The target was a transposase MuDR N-terminal domain-containing protein, or possibly one domain of it: MSSKLIFDFYYGEGNVRCGQNGVDLSEFKCMARGIARAAERSFEAVCNWLIRGFRIDPQTHGLTINAMVSREPIGYFWELMPIDCTDIWRRYVEMACERCWPLAILVHVYEKGNT

The starting binder was a nanobody: EVQLVESGGGLVQTGDSLRLSCAASGSISIYQFVAWFRQAPGKQRELVARVNRDGGTAYADFAKVRFTISRDTAKQTVYLQMSSLRPEDTAVYYCAVFLRGKHYWGQGTQVTVSS

Computed backbone of the complex, before any changes:
């Protein structure tokens, strides 16, 4: 099914906390956005989409993303998993859809180092 | 601020049905998910069922056949329909929501199933 999936993107300044059900992202700002055909997209395409959406200057800044996942199939204790390639992105989307997980992604924007 | 009020608990007989209700103070369409948990005496709180913002559902193994989670977005209410109740279903049932990276809980409603 190539439906549009709504993700909650957490961003800005904040600390990841640990609560009763795992990660607590409440210190971050949150923005809900839909990604059409999310499982078909490459990781590069997702990152470029985020770069445009967050108005990031790719000359000076990069980003990393971490998805909220659970070791339990039904999902009740949440942790963060880095997503750094297309294979991991697609496996995450497929698994989250199959298991009906909340689609929460922490976006970290960082300044590129001087070299 | 999130306010959740559970209702519909009570004392019933083995084999009976009950419908639990969770009334939310705000629009339930903004929550990433709404869930029912339960906690039996001397046990850890466990997920019963979850409904995501997009309508997808997940159930614990013990609930898959006998329980149904649903929502009425016009009434800002989430339901748990429980059928074929058993003594081991005796617990306090809690409504929870996931909003902006954090879980919020209701006060709970007692369900007691006698032999």
């Amino acid at each position: 099914m190539s439906s549009k999936l709504i993700f909650d993107f957490y961003y800005g300044e904040g600390n990841v906390r640990c609560g009763q059900n795992g990660v607590d992202l409440s210190e971050f700002k949150c923005m809900a956005r839909g990604i059409a055909r999310a499982a078909e997209r490459s990781f590069e395409a997702v990152c470029n989409w985020l770069i445009r959406g967050f108005r990031i200057d790719p000359q000076t800044h990069g980003l990393t993303i971490n998805a909220m996942v659970s070791r339990e199939p039904i999902g009740y204790f949440w942790e963060l998993m880095p997503i750094d390639c297309t294979d991991i992105w697609r496996r995450y989307v497929e698994m989250a859809c199959e298991r009906c997980w909340p689609l929460a992604i922490l976006v970290h924007v960082y300044e590129k180092g001087n070299t | 601020e999130v306010q959740l009020v559970e209702s519909g608990g009570g004392l019933v007989q083995t084999g009976d049905s009950l419908r639990l209700s969770c009334a939310a103070s705000g629009s339930i369409s903004i929550y990433q998910f709404v869930a029912w948990f339960r906690q039996a005496p001397g046990k850890q709180r466990e997920l019963v069922a979850r409904v995501n913002r997009d309508g997808g559902t997940a159930y614990a193994d013990f609930a898959k056949v006998r329980f149904t989670i649903s929502r009425d977005t016009a009434k800002q209410t989430v339901y748990l329909q429980m059928s074929s109740l058993r003594p081991e279903d005796t617990a306090v049932y809690y409504c929870a929501v996931f909003l902006r990276g954090k879980h919020y809980w209701g006060q709970g409603t007692q369900v007691t199933v006698s032999s």

Residues are numbered sequentially along each chain, not by an antibody scheme. Every structure and every effect on binding described here was computed rather than measured.

The site combined target strand residues, including Asp8, Tyr10 and Met68, with loops around Asn21 to Ser26, Ile74 to Trp78 and Cys100 to Pro102. The nanobody's first binding loop, CDR1, rested against target Pro102. CDR2 hydrogen-bonded to the target's backbone and, through its Arg53, formed a salt bridge with target Asp8. CDR3 reached target Tyr10, Met68 and the Asn21 loop, while framework Leu47 lay against target Ile74 and Tyr76.

Each mutant carried one substitution and was compared with the template, meaning the best design so far.

## Mutant 1: F98E

F98E, in CDR3, sent computed binding down sharply. The binder's Phe98 had rested against target Met68, and with glutamate there the complex could not be modelled with confidence. Burying a negative charge beside a nonpolar methionine was a likely cost. The starting design remained the template.

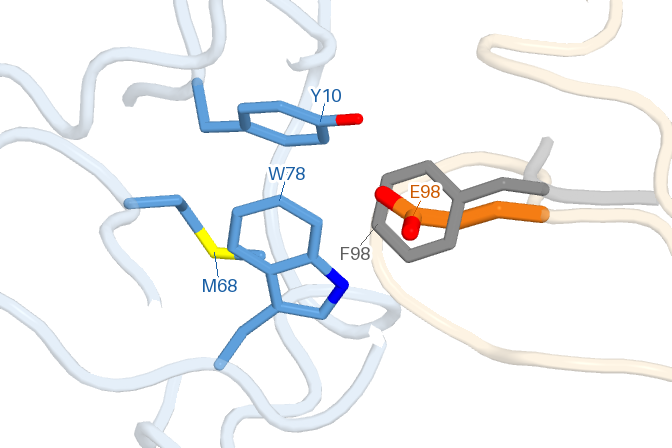
F98E is shown with the old side chain in gray, the new one in orange, and target Tyr10, Met68 and Trp78 in blue. Throughout, dashed lines are the polar contacts of just the one model drawn; the text goes by what most predictions agree on, which may be fewer bonds.

## Mutant 2: H103I

Computed binding went down with H103I, farther along CDR3. Isoleucine lay against target Asn21 as histidine had, while the binder's Gln32 moved its hydrogen bond from the backbone of target Leu103 to target Tyr10. A pure hydrocarbon may have been a poorer neighbour for the polar asparagine than the histidine ring.

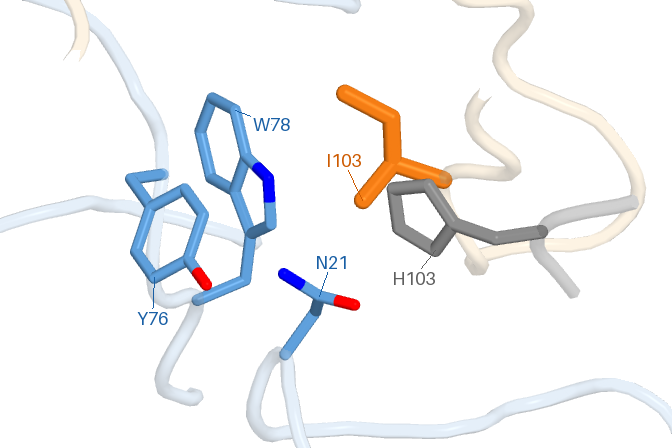
H103I appears with target Asn21, Tyr76 and Trp78.

## Mutant 3: Y59W

With Y59W in CDR2, computed binding went down. The binder's Tyr59 had only grazed target Ile74, and tryptophan found no lasting partner. Elsewhere, binder Phe98 gained contact with target Pro102, but binder Leu47 lost target Tyr76 and binder Gln32 lost its bond to the target's Leu103 backbone. The larger ring perhaps acted indirectly, shifting how the nanobody sat.

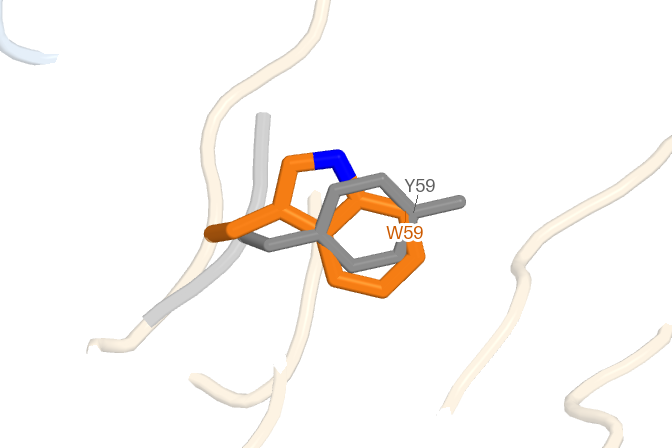
Y59W is shown with the old binder laid onto the new pose and no target residue near enough to draw.

## Mutant 4: R100H

The CDR3 substitution R100H made computed binding go up, and this mutant became the template. The binder's Arg100 had merely brushed target Tyr10, Leu25 and Ser26. Histidine hydrogen-bonded to target Tyr10, packed against that residue as well as Ser26 and Cys30, and paired its backbone with that of Leu25. The compact ring seemed to fit where the long, flexible arginine had not settled.

Other contacts rearranged too. Binder Phe33 and Phe98 both reached target Trp78. Binder Gln32 gave up its packing on target Asp8 and its bond to Leu103 for a hydrogen bond to Tyr10, while binder Gly101 lost its own bond to that tyrosine.

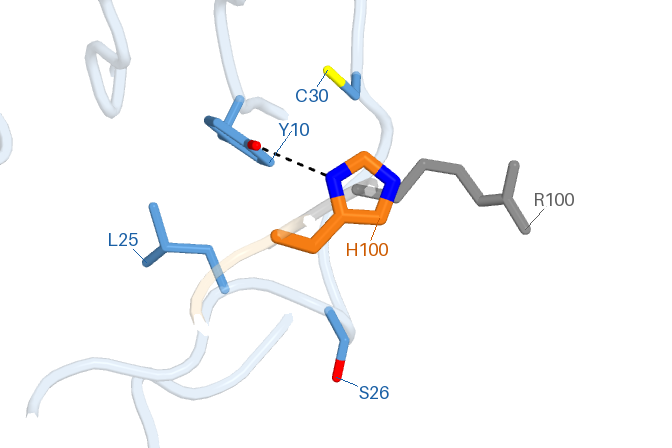
R100H is drawn among target Tyr10, Leu25, Ser26 and Cys30.

## Mutant 5: R50F

Computed binding went far down when R50F was made in CDR2. The binder's Arg50 had donated hydrogen bonds to the backbone of target Ile74, Arg99 and Cys100, and had leaned on target Trp101. Phenylalanine only packed against Cys100. Backbone carbonyls need donors, which a phenyl ring lacks, so the likely loss was a polar bridge between separate stretches of the target.

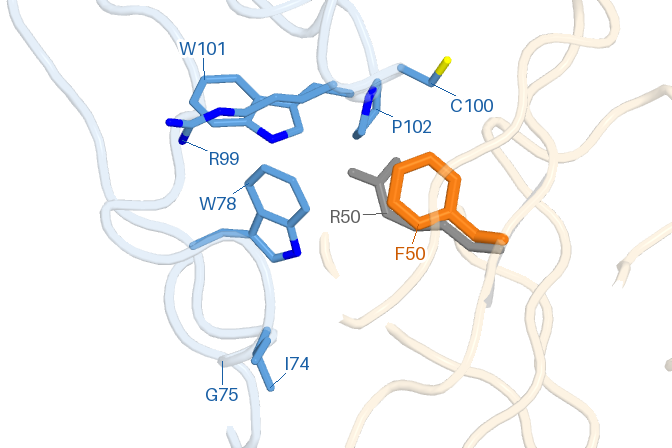
R50F is shown with target residues including Ile74, Arg99, Cys100 and Trp101.

## Mutant 6: G101D

G101D, in CDR3, drove computed binding steeply down. The binder's Gly101 had made only light contact with target Val23 and Asp24, and the mutant gave no reliable bound structure. Repulsion from Asp24, or burial of the new charge, could have been responsible, although there were no contacts to check either idea against.

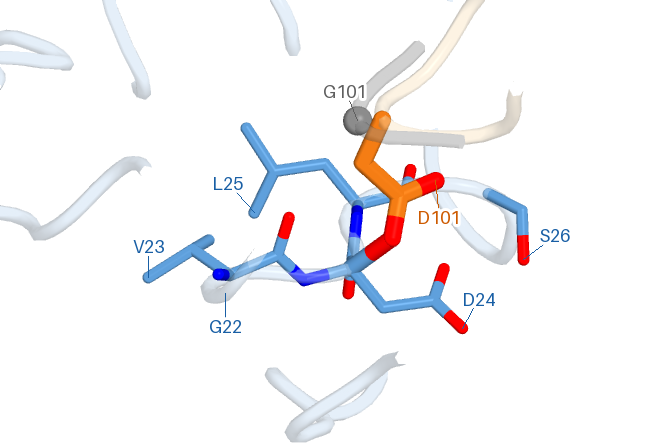
G101D appears beside the target stretch from Gly22 to Ser26.

## Mutant 7: Q32W

In CDR1, Q32W brought computed binding down by a wide margin. The binder's Gln32 had hydrogen-bonded to target Asp8 and Tyr10 and touched Pro102. Tryptophan kept a bond to Asp8 and spread across target Asp8, Tyr10, Met68, Pro102 and Ala104, but no longer bonded to Tyr10. Meanwhile, binder Phe33 lost target Trp78 and binder Phe98 lost target Met68. The bulky ring apparently gained its surface at its neighbours' expense.

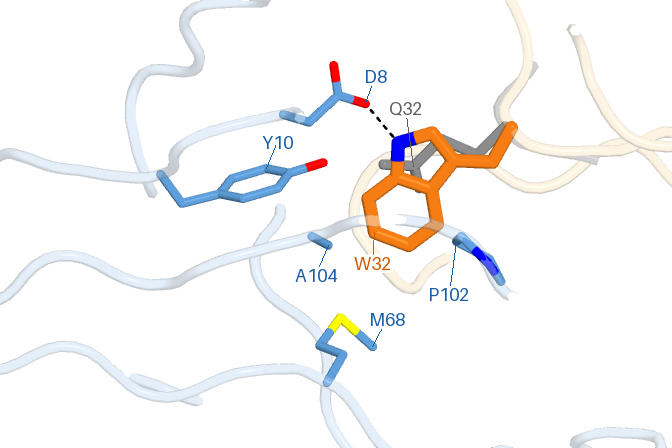
Q32W is drawn with target Asp8, Tyr10, Met68, Pro102 and Ala104.

## Mutant 8: N52D

After N52D in CDR2, computed binding went down a long way. In the template, the binder's Asn52 only skimmed target Cys100 and Trp101, and the mutant could not be placed on the target with any certainty. Such light contact did not explain so large a drop. In the starting design, however, Asn52 had bonded to the target's Cys100 backbone, suggesting that aspartate put a negative charge near a carbonyl that needed a donor.

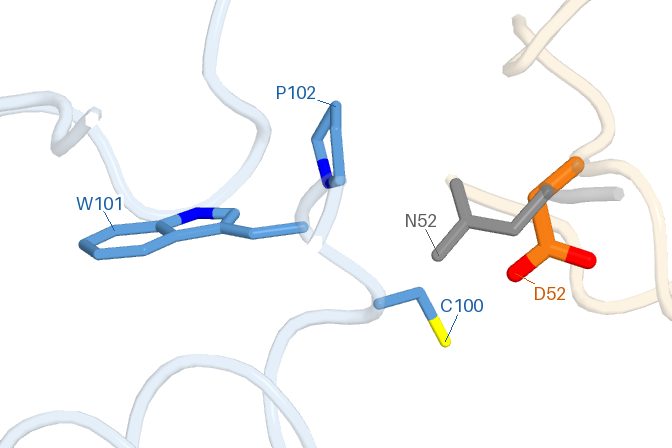
N52D is shown near target Cys100, Trp101 and Pro102.

## Mutant 9: F98L

Computed binding went up with F98L in CDR3, making F98L+R100H the template. The binder's Phe98 had contacted target Met68, Trp78 and Pro102, and leucine let go of Met68 while holding the others. New backbone pairings joined binder Gly101 to target Val23 and binder His103 to target Asn21, and framework Trp105 also bonded to Asn21. The earlier His103 bond to Asn21 disappeared, as did the one from binder Gln32 to target Asp8.

A smaller side chain that was still hydrophobic may have let CDR3 settle more closely along the target's Asn21 loop.

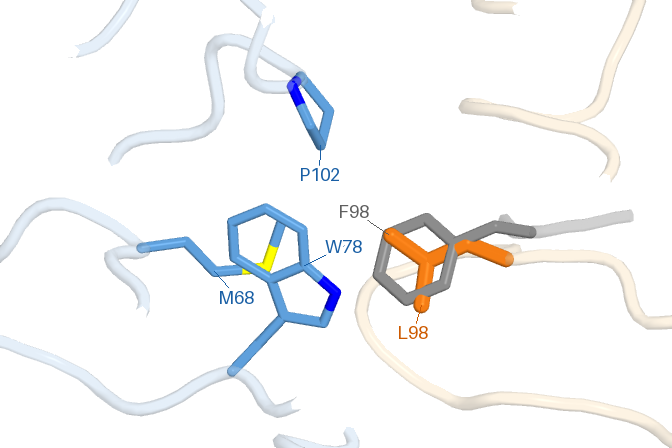
F98L appears with target Met68, Trp78 and Pro102.

## Mutant 10: R50Q

R50Q, in CDR2, took computed binding down. In this template, the binder's Arg50 bonded to the backbone of target Ile74, Gly75, Arg99 and Cys100. Glutamine reached only Cys100, and binder Leu47 lost touch with target Ile74. The shorter, neutral donor seemed to do part of arginine's job, consistent with a milder drop than phenylalanine had caused in the earlier template.

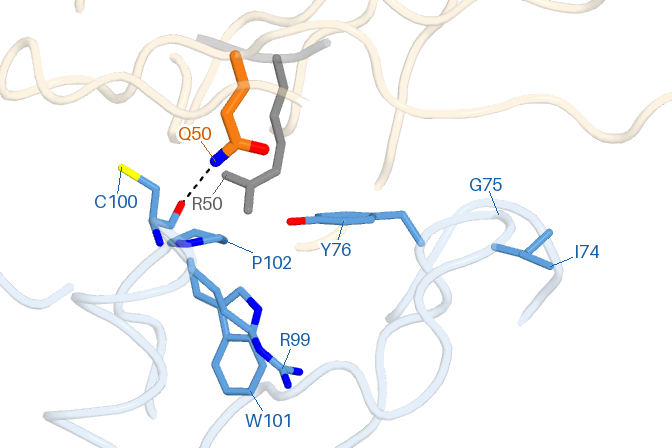
R50Q is drawn with target Ile74 to Tyr76 and Arg99 to Pro102.

## Mutant 11: L98H

With L98H in CDR3, computed binding went down heavily. The binder's Leu98 had lain against target Trp78 and Pro102, whereas histidine held only Pro102. The backbone pairings with target Val23 and Asn21 vanished, and binder Leu47 lost target Tyr76, although binder Gln32 regained its bond to target Asp8. Together with the glutamate result, this suggested that position 98 tolerated polarity poorly.

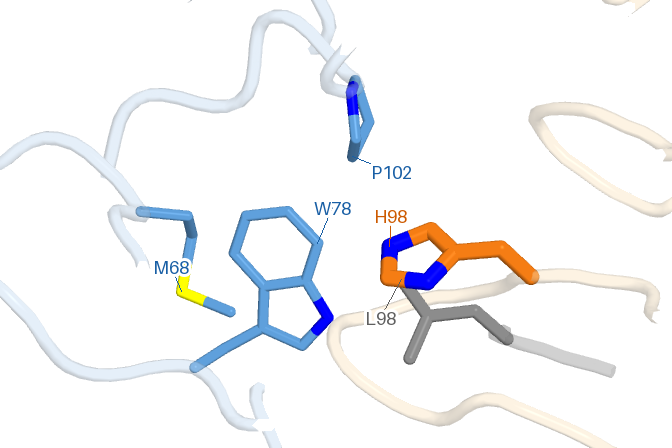
L98H is shown beside target Met68, Trp78 and Pro102.

## Mutant 12: G101Q

Computed binding went down for G101Q in CDR3. The binder's Gly101 had paired its backbone with target Val23. Glutamine instead packed against target Leu25, Met68 and Ala104, and binder Gln32 lost its hydrogen bond to target Tyr10. Placing a polar amide among nonpolar side chains probably did too little to repay the lost bonds.

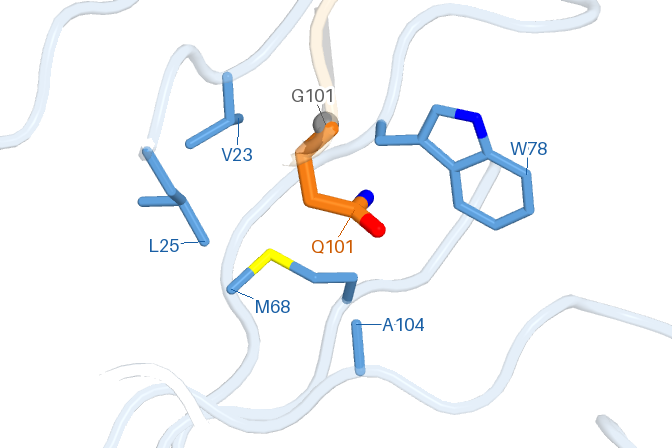
G101Q appears among target Val23, Leu25, Met68, Trp78 and Ala104.

## Mutant 13: F33Y

F33Y, in CDR1, moved computed binding up, and the template became F33Y+F98L+R100H. The binder's Phe33 had rested on target Trp78 and Pro102. Tyrosine preserved that packing and added a hydrogen bond to Trp78. The gain plausibly came from its hydroxyl, which supplied a polar partner without disturbing the fit of the ring.

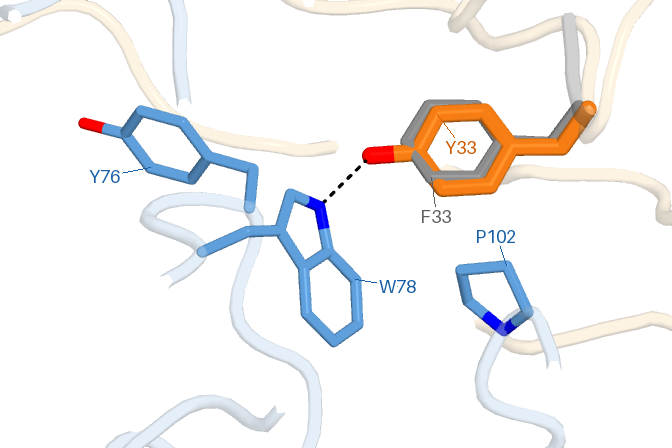
F33Y is drawn with target Tyr76, Trp78 and Pro102.

## Mutant 14: Y33D

At the same CDR1 position, Y33D sent computed binding far down. Aspartate still touched target Pro102 but lost both the packing and the hydrogen bond with target Trp78. A new contact between binder Trp105 and target Tyr76 did not make up the difference. The short, charged side chain was presumably a poor cover for a surface that had accommodated either aromatic ring.

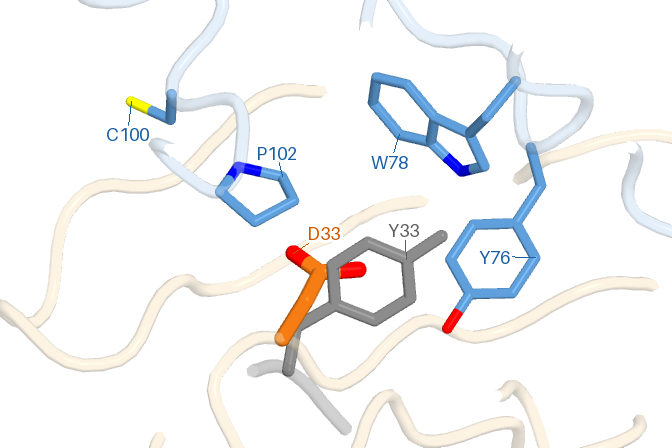
Y33D is shown with target Tyr76, Trp78, Cys100 and Pro102.

## Mutant 15: A58R

Computed binding stayed about level with A58R in CDR2, so the substitution was not kept. The binder's Ala58 had scarcely reached target Ile74 and Arg99. Arginine packed against those residues and target Cys100 and bonded to the backbone of target Pro73, while binder His100 gained packing on target Leu25. The cost of ordering a long, positive side chain near target Arg99 may have cancelled these gains.

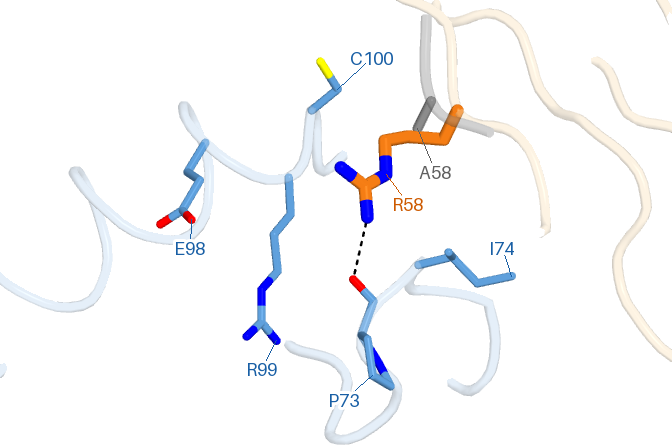
A58R appears with target Pro73, Ile74, Glu98, Arg99 and Cys100.

## Mutant 16: G101V

G101V, in CDR3, left computed binding essentially unchanged, and the template kept its glycine. Valine nestled against target Tyr10, Val23, Leu25, Met68 and Trp78, and binder Gln32 gained a bond to target Asp8. In exchange, the backbone pairing with Val23 was lost, along with the hydrogen bonds from binder His103 and Trp105 to target Asn21. This looked like an even trade, with valine suiting the nonpolar surroundings better than glutamine or aspartate had.

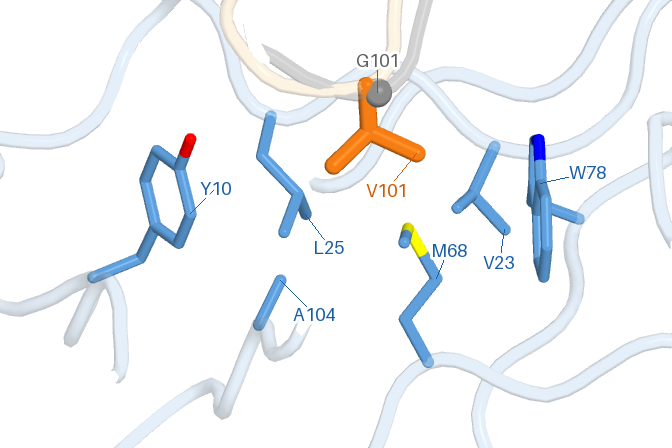
G101V is drawn among target Tyr10, Val23, Leu25, Met68, Trp78 and Ala104.

## The final design

The best design overall was F33Y+F98L+R100H. Its computed binding was far above that of the starting nanobody, and its interface was predicted with confidence.

Its sequence was: EVQLVESGGGLVQTGDSLRLSCAASGSISIYQYVAWFRQAPGKQRELVARVNRDGGTAYADFAKVRFTISRDTAKQTVYLQMSSLRPEDTAVYYCAVLLHGKHYWGQGTQVTVSS

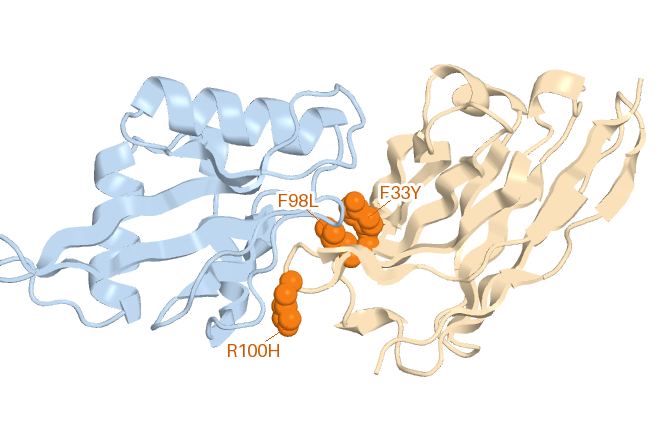
The whole final complex is shown with the target in pale blue, the binder in pale orange, and the side chains of F33Y+F98L+R100H as orange spheres.

## What this target wants from a binder

The predictions favored well-fitted hydrophobic cover for target Trp78 and Pro102. On the binder, that meant leucine at 98 and an aromatic ring at 33, preferably tyrosine with its added hydrogen bond. Framework Phe37 and Leu47 covered target Tyr76, and Arg53 paired with target Asp8, though these binder positions were never varied.

Around that patch, the models favored hydrogen bonds, many of them to the target's backbone. The binder did best with a long donor, arginine, at 50, neutral amides at 32 and 52, and a compact histidine at 100 facing target Tyr10. Binder Gly101, His103 and Trp105 held the target's Asn21 loop, with valine an even alternative at 101.

The predictions disfavored negative charge at binder positions 33, 52, 98 and 101, polar side chains at 98 and 101, isoleucine at 103, tryptophan at 32 or 59, and either replacement tried for Arg50. Touching more of the target was not enough to raise computed binding. It went up with side chains of similar or smaller size that kept the hydrophobic patch covered while new hydrogen bonds formed.